Designing a minibinder against RimI

The binding site on the ribosomal protein S18 acetylase RimI from Ectothiorhodospira mobilis posed a problem of mixed chemistry. Aromatic and aliphatic side chains lay among charged groups and exposed backbone, so a binder had to cover greasy surface while offering partners to the polar atoms it buried. All structures and outcomes described here are a structural model's predictions, plausible but not verified by experiment.

Target sequence: MTRTPFEIHIATQDHLSEIAYLARRIWHQCYPGIISREQIEYMLARMYSEPTLARDLAQGVTYYRLLHGERPAGFAACGPDACGHGQAWLHKLYVLAEHQGRGAGRALIERACADAAAAGHRLMLLRVNRENTRAIRAYQRCGFSLRETRCDDIGGGFVMDDYILQRRL

Starting binder, 80 residues: MSFFDLEATPKSFAKYFFLGDNPEDGAMIVAKAILDGNKERARKFLKIGKEYEKILDKAPEPNRELFLIFMKKLEEFLKK

Computed backbone of the complex, before any changes:
């Protein structure tokens, strides 16, 4: 029962390489032998380069570092709503495979929600594909409930239909 | 659970690339079908993805590039 707990810290400029490292690890765990190392590095440079992450920080996104025994284990990203309605958004939540199933995702959510509440936000929001039943149930166990169904008509007979889930802070 | 288990029907996988913050989740869904050797599911993904190519200009970068990479991998997987 006694295990090394997860620790969660806010990422500063000095931790952006750790976030990039975690993204690289996660991509290699998700796409083994499917896309090449070169393709992984190319896409990571566009999505998780240190300049890209630094731009996120400058725009008010907070990255959370999840540690297990001082080793990087996962990350989350949370930012304010662009419209300034006293709401925060959970943008990303990723945990290395070896640390999954042990409450790591919940720990990240709880810390992000606690910080958002301390900053005066009243709601934490997230977007999830309405057909992702397992993710929806997991978020519900973390105190999220349905806020609205979002259906965006993007032309050509295509719509983007997701749930927006909310948790009161 | 990692990032919470991702599950989506073939119809919904392409949506990850066109809106939202997580195109890598759509890629993970495609990757799982390929890793599982699930050609029936991969064919459905390819068929649906080809429909979304009609509105490719609605996919922002870098999501668009990731979408195209995985569409190519679906084609390669299914040629075998």
């Amino acid at each position: 029962m006694t295990r090394t707990p997860f620790e969660i810290h806010i990422a500063t400029q000095d931790h952006l390489s750790e976030i990039a490292y975690l993204a690289r690890r996660i991509w290699h765990q998700c796409y083994p032998g499917i896309i090449s190392r070169e393709q992984i590095e190319y896409m990571l440079a566009r999505m998780y380069s240190e300049p890209t992450l630094a731009r996120d920080l400058a725009q008010g996104v907070t990255y959370y570092r999840l540690l297990h025994g001082e080793r990087p284990a996962g990350f989350a990203a949370c930012g304010p709503d662009a419209c300034g309605h006293g709401q925060a958004w959970l943008h990303k939540l990723y945990v290395l495979a070896e640390h999954q199933g042990r409450g790591a995702g919940r720990a990240l959510i709880e810390r992000a929600c606690a910080d958002a509440a301390a900053a005066g936000h009243r709601l934490m929001l997230l977007r999830v594909n309405r057909e992702n039943t397992r993710a929806i149930r997991a978020y519900q166990r973390c105190g999220f409930s349905l806020r609205e169904t979002r259906c965006d008509d993007i032309g050509g007979g295509f719509v983007m239909d997701d749930y927006i889930l909310q948790r009161r802070l | 659970m990692s990032f919470f288990d991702l599950e989506a029907t073939p119809k919904s996988f392409a949506k990850y690339f066109f809106l939202g913050d997580n195109p890598e989740d759509g890629a993970m869904i495609v990757a799982k079908a390929i890793l599982d050797g699930n050609k029936e599911r991969a064919r459905k993904f390819l068929k649906i993805g080809k429909e979304y190519e009609k509105i490719l200009d609605k996919a922002p970068e870098p999501n668009r590039e990731l979408f195209l990479i995985f569409m190519k991998k679906l084609e390669e997987f299914l040629k075998k």

The binder met the target with four helices and several loops. Each round edited the incumbent, the best design so far, and edits were carried forward only if they improved on it.

Round 1 made the edit p.Tyr16Leu in helix 1, and predicted affinity decreased. The tyrosine had rested against target Asn129, whereas leucine found no lasting partner, perhaps because it was shorter and wholly nonpolar. New contacts from binder Phe3 and Lys15 did not make up the difference.

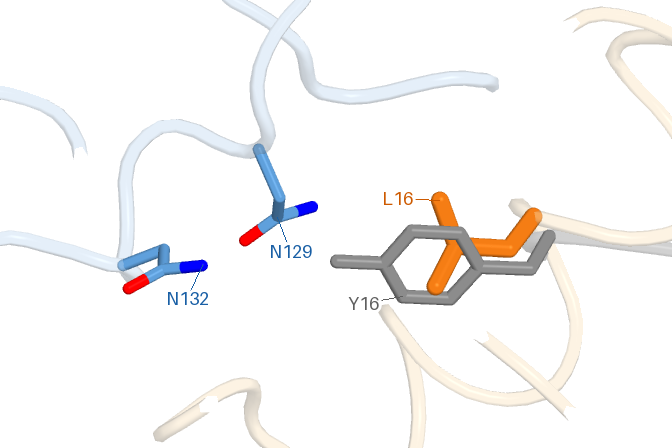
The edit p.Tyr16Leu, with the old side chain in gray, the new one in orange, and target Asn129 and Asn132 in blue. In every panel, a dashed line is a polar contact in that particular model; some don't hold up in repeat predictions, and the text doesn't count them.

In round 2, p.Phe4Leu in the N-terminal loop was predicted to strengthen binding. Binder Phe4 had occupied a hydrophobic pocket formed by target Leu93, Ala135, Ala138 and Tyr139, while leucine only grazed target Asn132. However, the neighboring binder Phe3 gained contacts with target Ile109, Ala135 and Ala138. The two rings may have competed for one pocket, so that removing one let the other settle. Leu4 was carried forward.

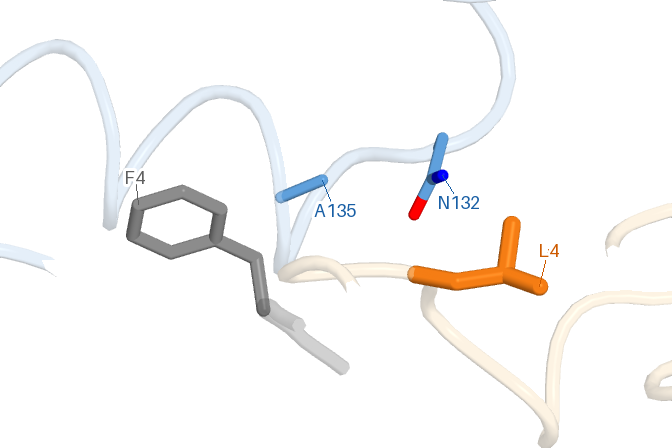
The edit p.Phe4Leu near target Asn132 and Ala135, with the old binder laid onto the new pose.

Round 3 tried p.Lys15Leu in helix 1, which came out behind in the prediction. Lysine had lain against target Asn129 and Met160 and formed a salt bridge with Asp162. Leucine kept only the Met160 contact, suggesting that the charged tip mattered as well as the hydrocarbon stem. Binder Phe3 also lost some pocket contacts.

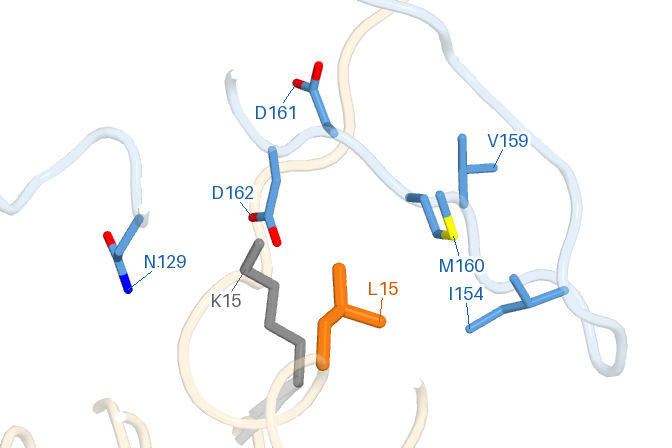
The edit p.Lys15Leu among target residues including Asn129, Met160 and Asp162.

With p.Tyr16Pro in round 4, predicted affinity decreased sharply. The incumbent's tyrosine only brushed target Asn129 and Asn132, and proline made no steady contact. The binder's pose also shifted, and its Asp5 and Asp21 lost backbone hydrogen bonds with target Asn132 and Lys92, respectively. Proline lacks an amide hydrogen and probably disturbed helix 1, adding to the cost of losing the ring.

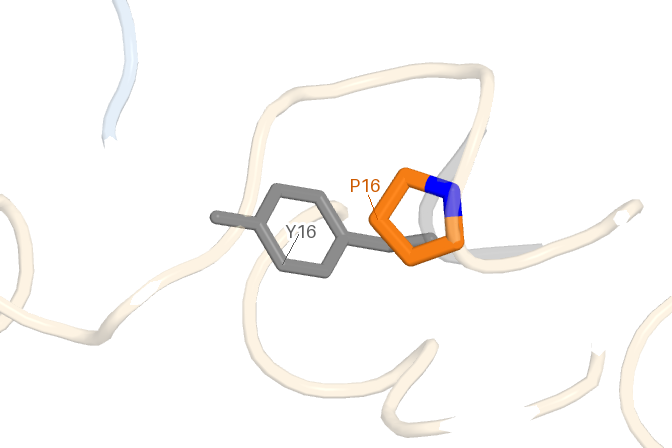
The edit p.Tyr16Pro, with the old binder laid onto the new pose.

Round 5 combined p.Glu65Lys and p.Ile69Val in helix 4, and the pair was expected to hurt greatly. Binder Glu65 had made a hydrogen bond to target Tyr42 and a salt bridge with Arg46, and both original residues had touched target Met43. The variant could not be placed reliably. Repulsion between lysine and Arg46 was a plausible cause, but could not be separated from the shortening at position 69.

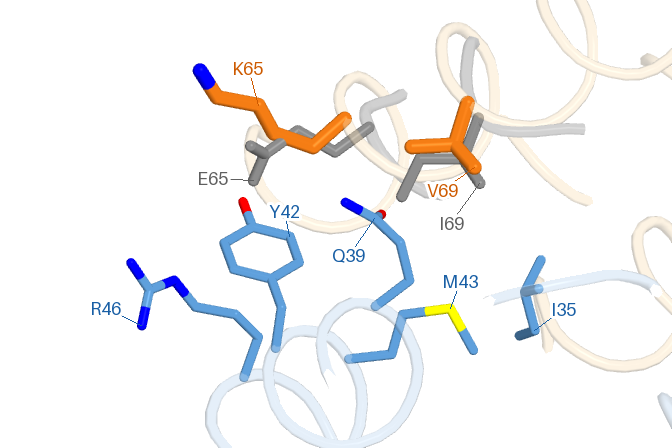
The edits p.Glu65Lys and p.Ile69Val with target Ile35, Gln39, Tyr42, Met43 and Arg46.

Round 6 paired p.Glu24Lys in helix 2 with p.Ile55Val in helix 3 and came out far behind in the prediction. Binder Glu24 had nestled against target Trp27 and Tyr94, with a hydrogen bond to Tyr48 and a salt bridge to Lys92. Binder Ile55 had covered target Ile154 and Phe158. No trustworthy pose emerged. Reversing a charge beside Lys92 seemed the likelier cause, though neither edit was tested alone.

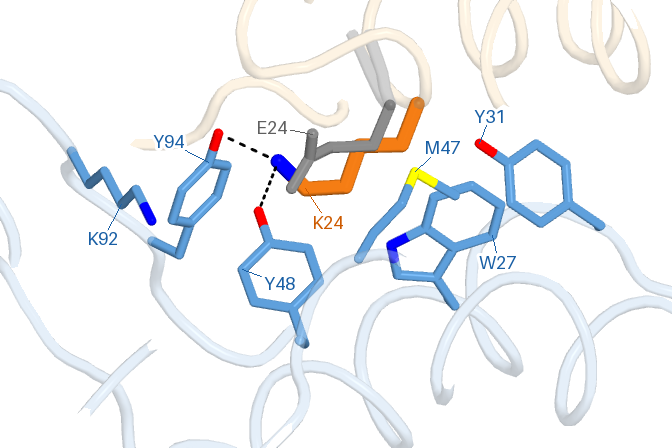
The edit p.Glu24Lys among target residues including Trp27, Tyr48, Lys92 and Tyr94.

In round 7, p.Ala27Gly and p.Ala31Leu in helix 2 were predicted to weaken binding severely. Both alanines had sat against target Tyr31, and the variant's position on the target was left uncertain. Glycine may have loosened the helix, leucine may have crowded the tyrosine ring, or both.

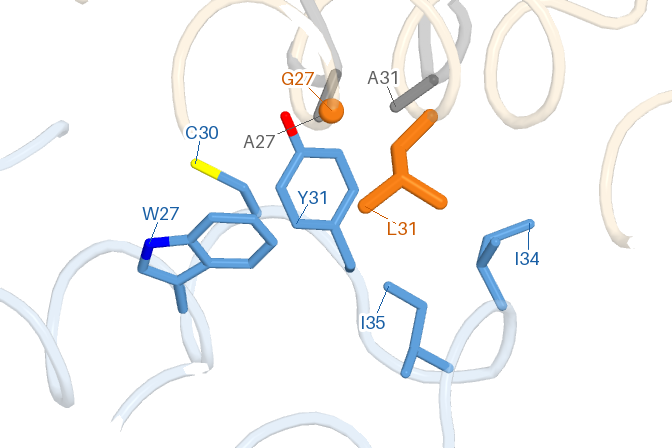
The edits p.Ala27Gly and p.Ala31Leu with target Trp27, Cys30, Tyr31, Ile34 and Ile35.

Round 8 introduced p.Leu4Trp in the N-terminal loop, and predicted affinity decreased. Where leucine had hardly engaged the target, tryptophan reached its Cys30 and Gln100, but binder Phe3 lost target Gly105, Ile109 and Ala135. As with the original phenylalanine, a large ring at position 4 appeared to make contacts at its neighbor's expense.

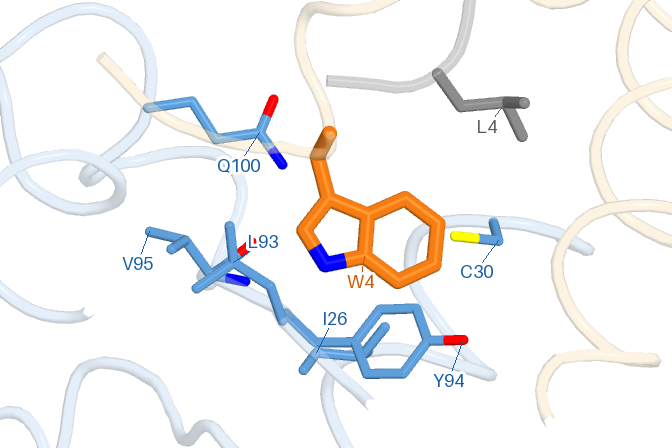
The edit p.Leu4Trp near target residues including Cys30, Tyr94 and Gln100, with the old binder laid onto the new pose.

The edit in round 9 was a double one, p.Glu7Val in the N-terminal loop and p.Phe70Met in helix 4, and was expected to hurt substantially. Binder position 7 merely traded a glancing contact with target Arg134 for one with Glu131. Binder Phe70 had spanned target Tyr31 and Ile35, while methionine retained only Ile35. Lost aromatic packing was a reasonable explanation, although the valine may have contributed.

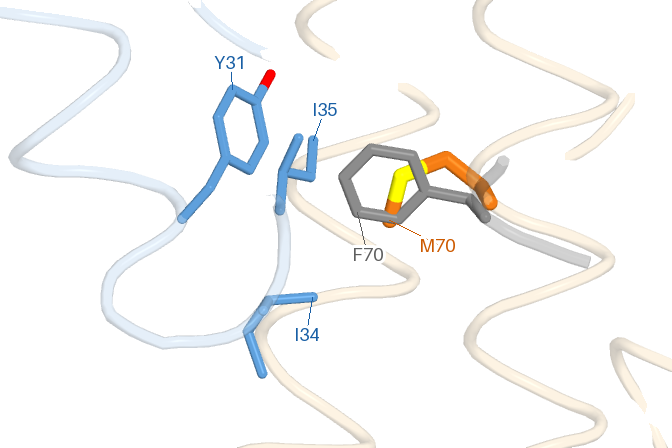
The edit p.Phe70Met with target Tyr31, Ile34 and Ile35.

Round 10 tested p.Glu51Lys in helix 3, which was predicted to weaken binding. Both side chains leaned on target Phe158, so the local contacts did not explain the result. Elsewhere, binder Phe3 lost part of its pocket packing, with no evident link to the charge reversal.

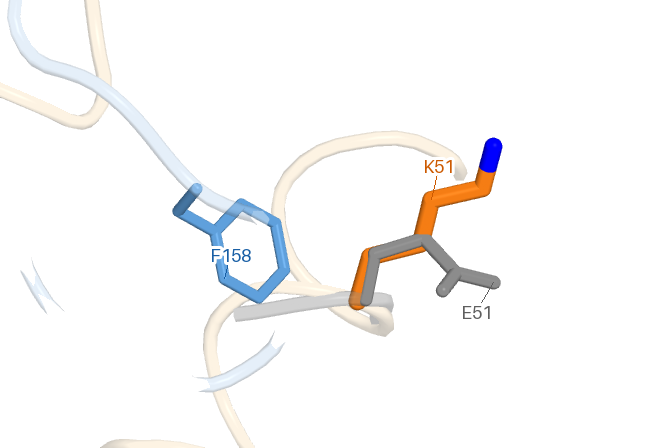
The edit p.Glu51Lys beside target Phe158.

For round 11, p.Leu35Lys in helix 2 accompanied p.Lys73Leu in helix 4, and predicted affinity decreased steeply. Binder Leu35 had covered target Pro32 and Ile34, but lysine only skimmed Gln29 and Ile34. At binder position 73, leucine preserved the contacts with target Ile34 and Ile35. This pointed, without proof, to the cost of putting a charge on a nonpolar patch.

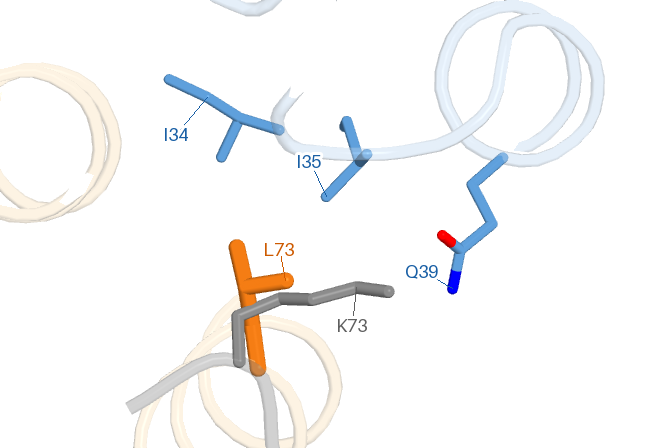
The edit p.Lys73Leu with target Ile34, Ile35 and Gln39.

In round 12, p.Phe3Tyr in the N-terminal loop left predicted affinity about level. Tyrosine kept the packing against target Leu93, Ala135, Ala138 and Tyr139 and hydrogen-bonded to the backbones of Arg106 and Ala135, but gave up Gly105, Ile109 and Cys142. Polar gains seemed to offset packing losses, and the incumbent kept Phe3.

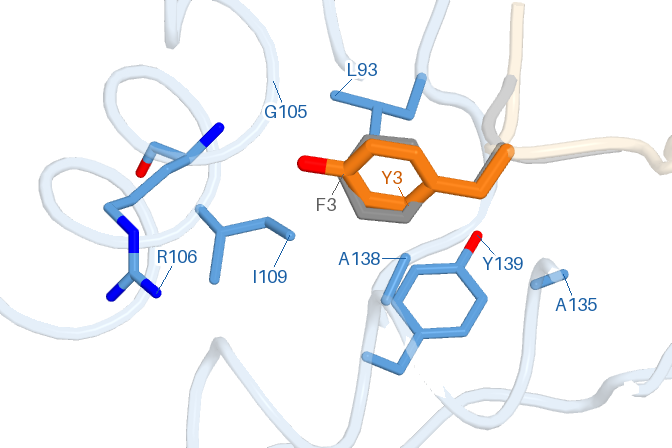
The edit p.Phe3Tyr among target residues including Leu93, Arg106, Ile109 and Tyr139.

Round 13 made the edit p.Leu66Ile in helix 4 and came out far behind in the prediction. Leucine had touched target Trp27 and Met43, whereas isoleucine touched Met43 and Met47. Since the two are isomers, shape was the likely issue: branching nearer the backbone apparently cost the fit against the tryptophan.

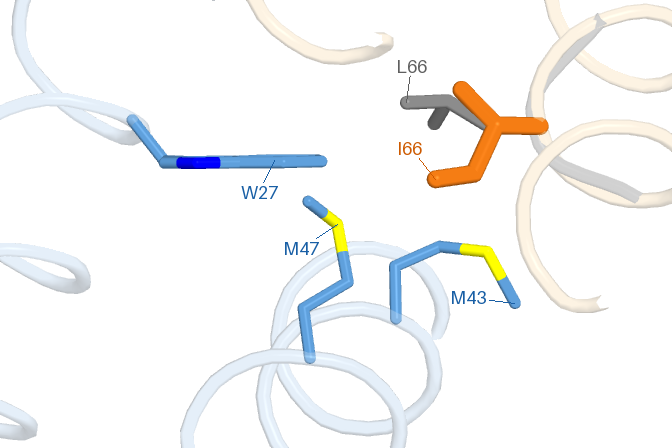
The edit p.Leu66Ile with target Trp27, Met43 and Met47.

Round 14 brought p.Ile55Trp to helix 3, an edit expected to hurt. Tryptophan stayed on target Phe158 but exchanged Ile154 for Gly156, and binder Glu51 lost its own contact with Phe158. The bulky ring probably fitted this patch less closely than isoleucine had.

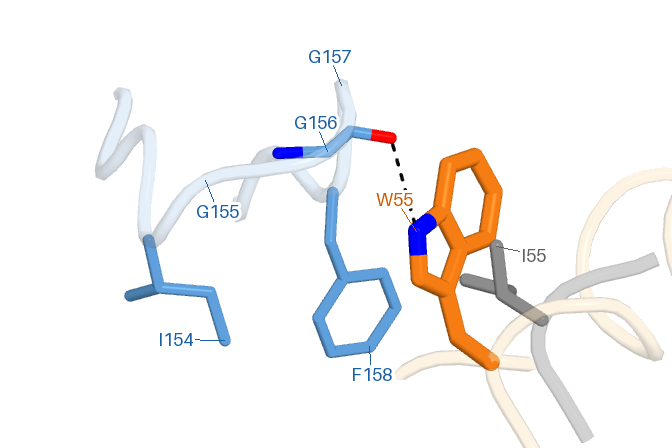
The edit p.Ile55Trp beside the target stretch from Ile154 to Phe158.

In round 15, p.Asn22Tyr in the loop before helix 2 and p.Asp25Arg within that helix were predicted to weaken binding greatly. Both original residues had hydrogen-bonded to target Tyr94, and Asn22 also to the backbone of target His91. These bonds vanished, leaving tyrosine resting on His91 and arginine scarcely reaching target Arg127 and Val128. The polar network seemed important, though the loss could not be assigned to either edit.

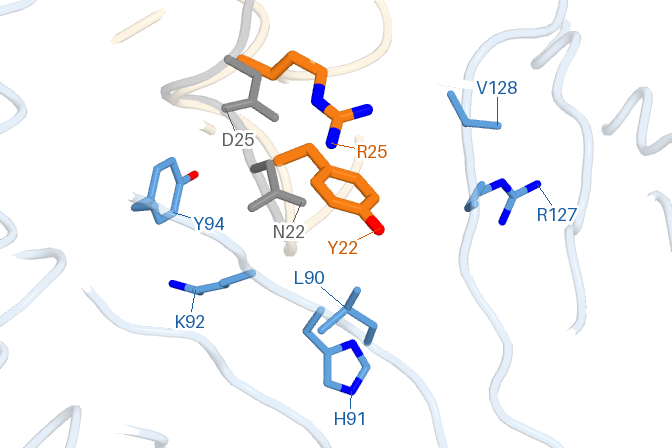
The edits p.Asn22Tyr and p.Asp25Arg among target residues including His91, Tyr94 and Arg127.

With p.Tyr52Ala in helix 3, round 16 came out behind in the prediction. Alanine still touched target Phe158, as tyrosine had, and binder Ile55 gained target Gly155. The contacts gave no clear reason, though a methyl group would be expected to bury less of Phe158 than a ring.

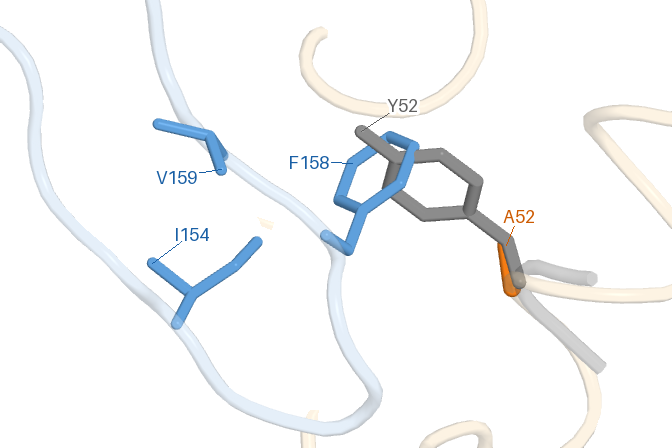
The edit p.Tyr52Ala with target Ile154, Phe158 and Val159.

Round 17 combined p.Ser2Thr and p.Thr9Ser in the N-terminal loop, and predicted affinity increased. Binder Thr2 kept serine's backbone pairing with target Leu93, added hydrogen bonds to the backbones of Leu93 and Val95, and packed against Val95. Binder Met1 newly engaged target Lys92, Leu93 and Tyr94, while binder Ser9 settled against target Glu131, which threonine had only grazed. Threonine's preference for extended backbone may have steadied position 2 along the target strand, but neither edit was isolated. Both were carried forward.

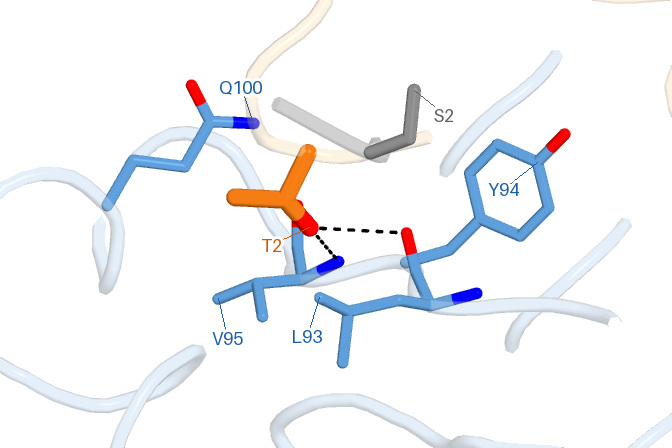
The edit p.Ser2Thr with target Leu93, Tyr94, Val95 and Gln100.

In round 18, p.Asp25Ser in helix 2 was expected to hurt badly. Aspartate had both hydrogen-bonded to and packed against target Tyr94, which serine hardly reached, and binder Met1 lost its hold on the same strand. Together with the earlier arginine variant, this suggested that the position needed an acceptor with aspartate's reach.

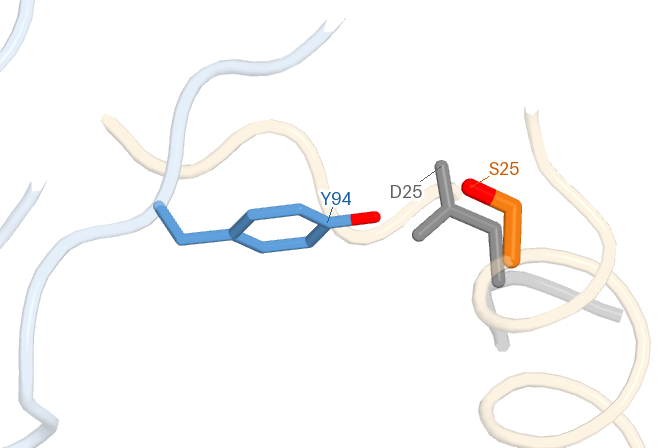
The edit p.Asp25Ser beside target Tyr94.

The best design overall was the incumbent from round 17, carrying p.Ser2Thr, p.Phe4Leu and p.Thr9Ser. It came out far ahead of the starting design in the prediction, and its interface was modelled with confidence.

Final sequence: MTFLDLEASPKSFAKYFFLGDNPEDGAMIVAKAILDGNKERARKFLKIGKEYEKILDKAPEPNRELFLIFMKKLEEFLKK

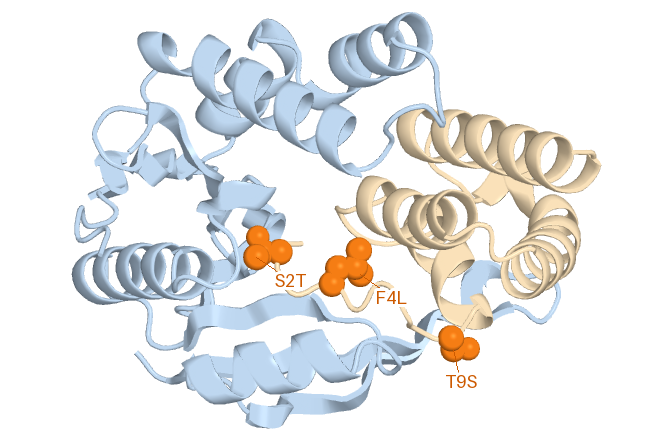
The whole final complex, with the target in pale blue, the binder in pale orange, and side chains that differ from the start as orange spheres.

The predictions favored a binder whose N-terminus followed the target strand from Lys92 to Val95 and placed a single ring in the pocket around target Leu93, Ala135 and Tyr139. That meant phenylalanine or tyrosine at binder position 3, leucine rather than another aromatic at position 4, and Thr2 together with Ser9. They also favored matched polar partners, most clearly binder Asp25 for target Tyr94 and binder Lys15 near target Asp161 and Asp162. Paired edits gave less direct support to binder Asn22 by target His91, and to binder Glu24 and Glu65 opposite target Lys92 and Arg46.

On the nonpolar surfaces, the predictions favored specific shapes: binder Leu66 against target Trp27 and Met43, and binder Tyr52 and Ile55 around target Phe158. Binder Ala27, Ala31, Leu35 and Phe70 appeared to suit the target stretch from Tyr31 to Ile35, again on the evidence of paired edits. The changes to avoid were replacing binder Tyr16, especially with proline, turning interface glutamates into lysines, and altering the bulk or branching of side chains that already fitted closely.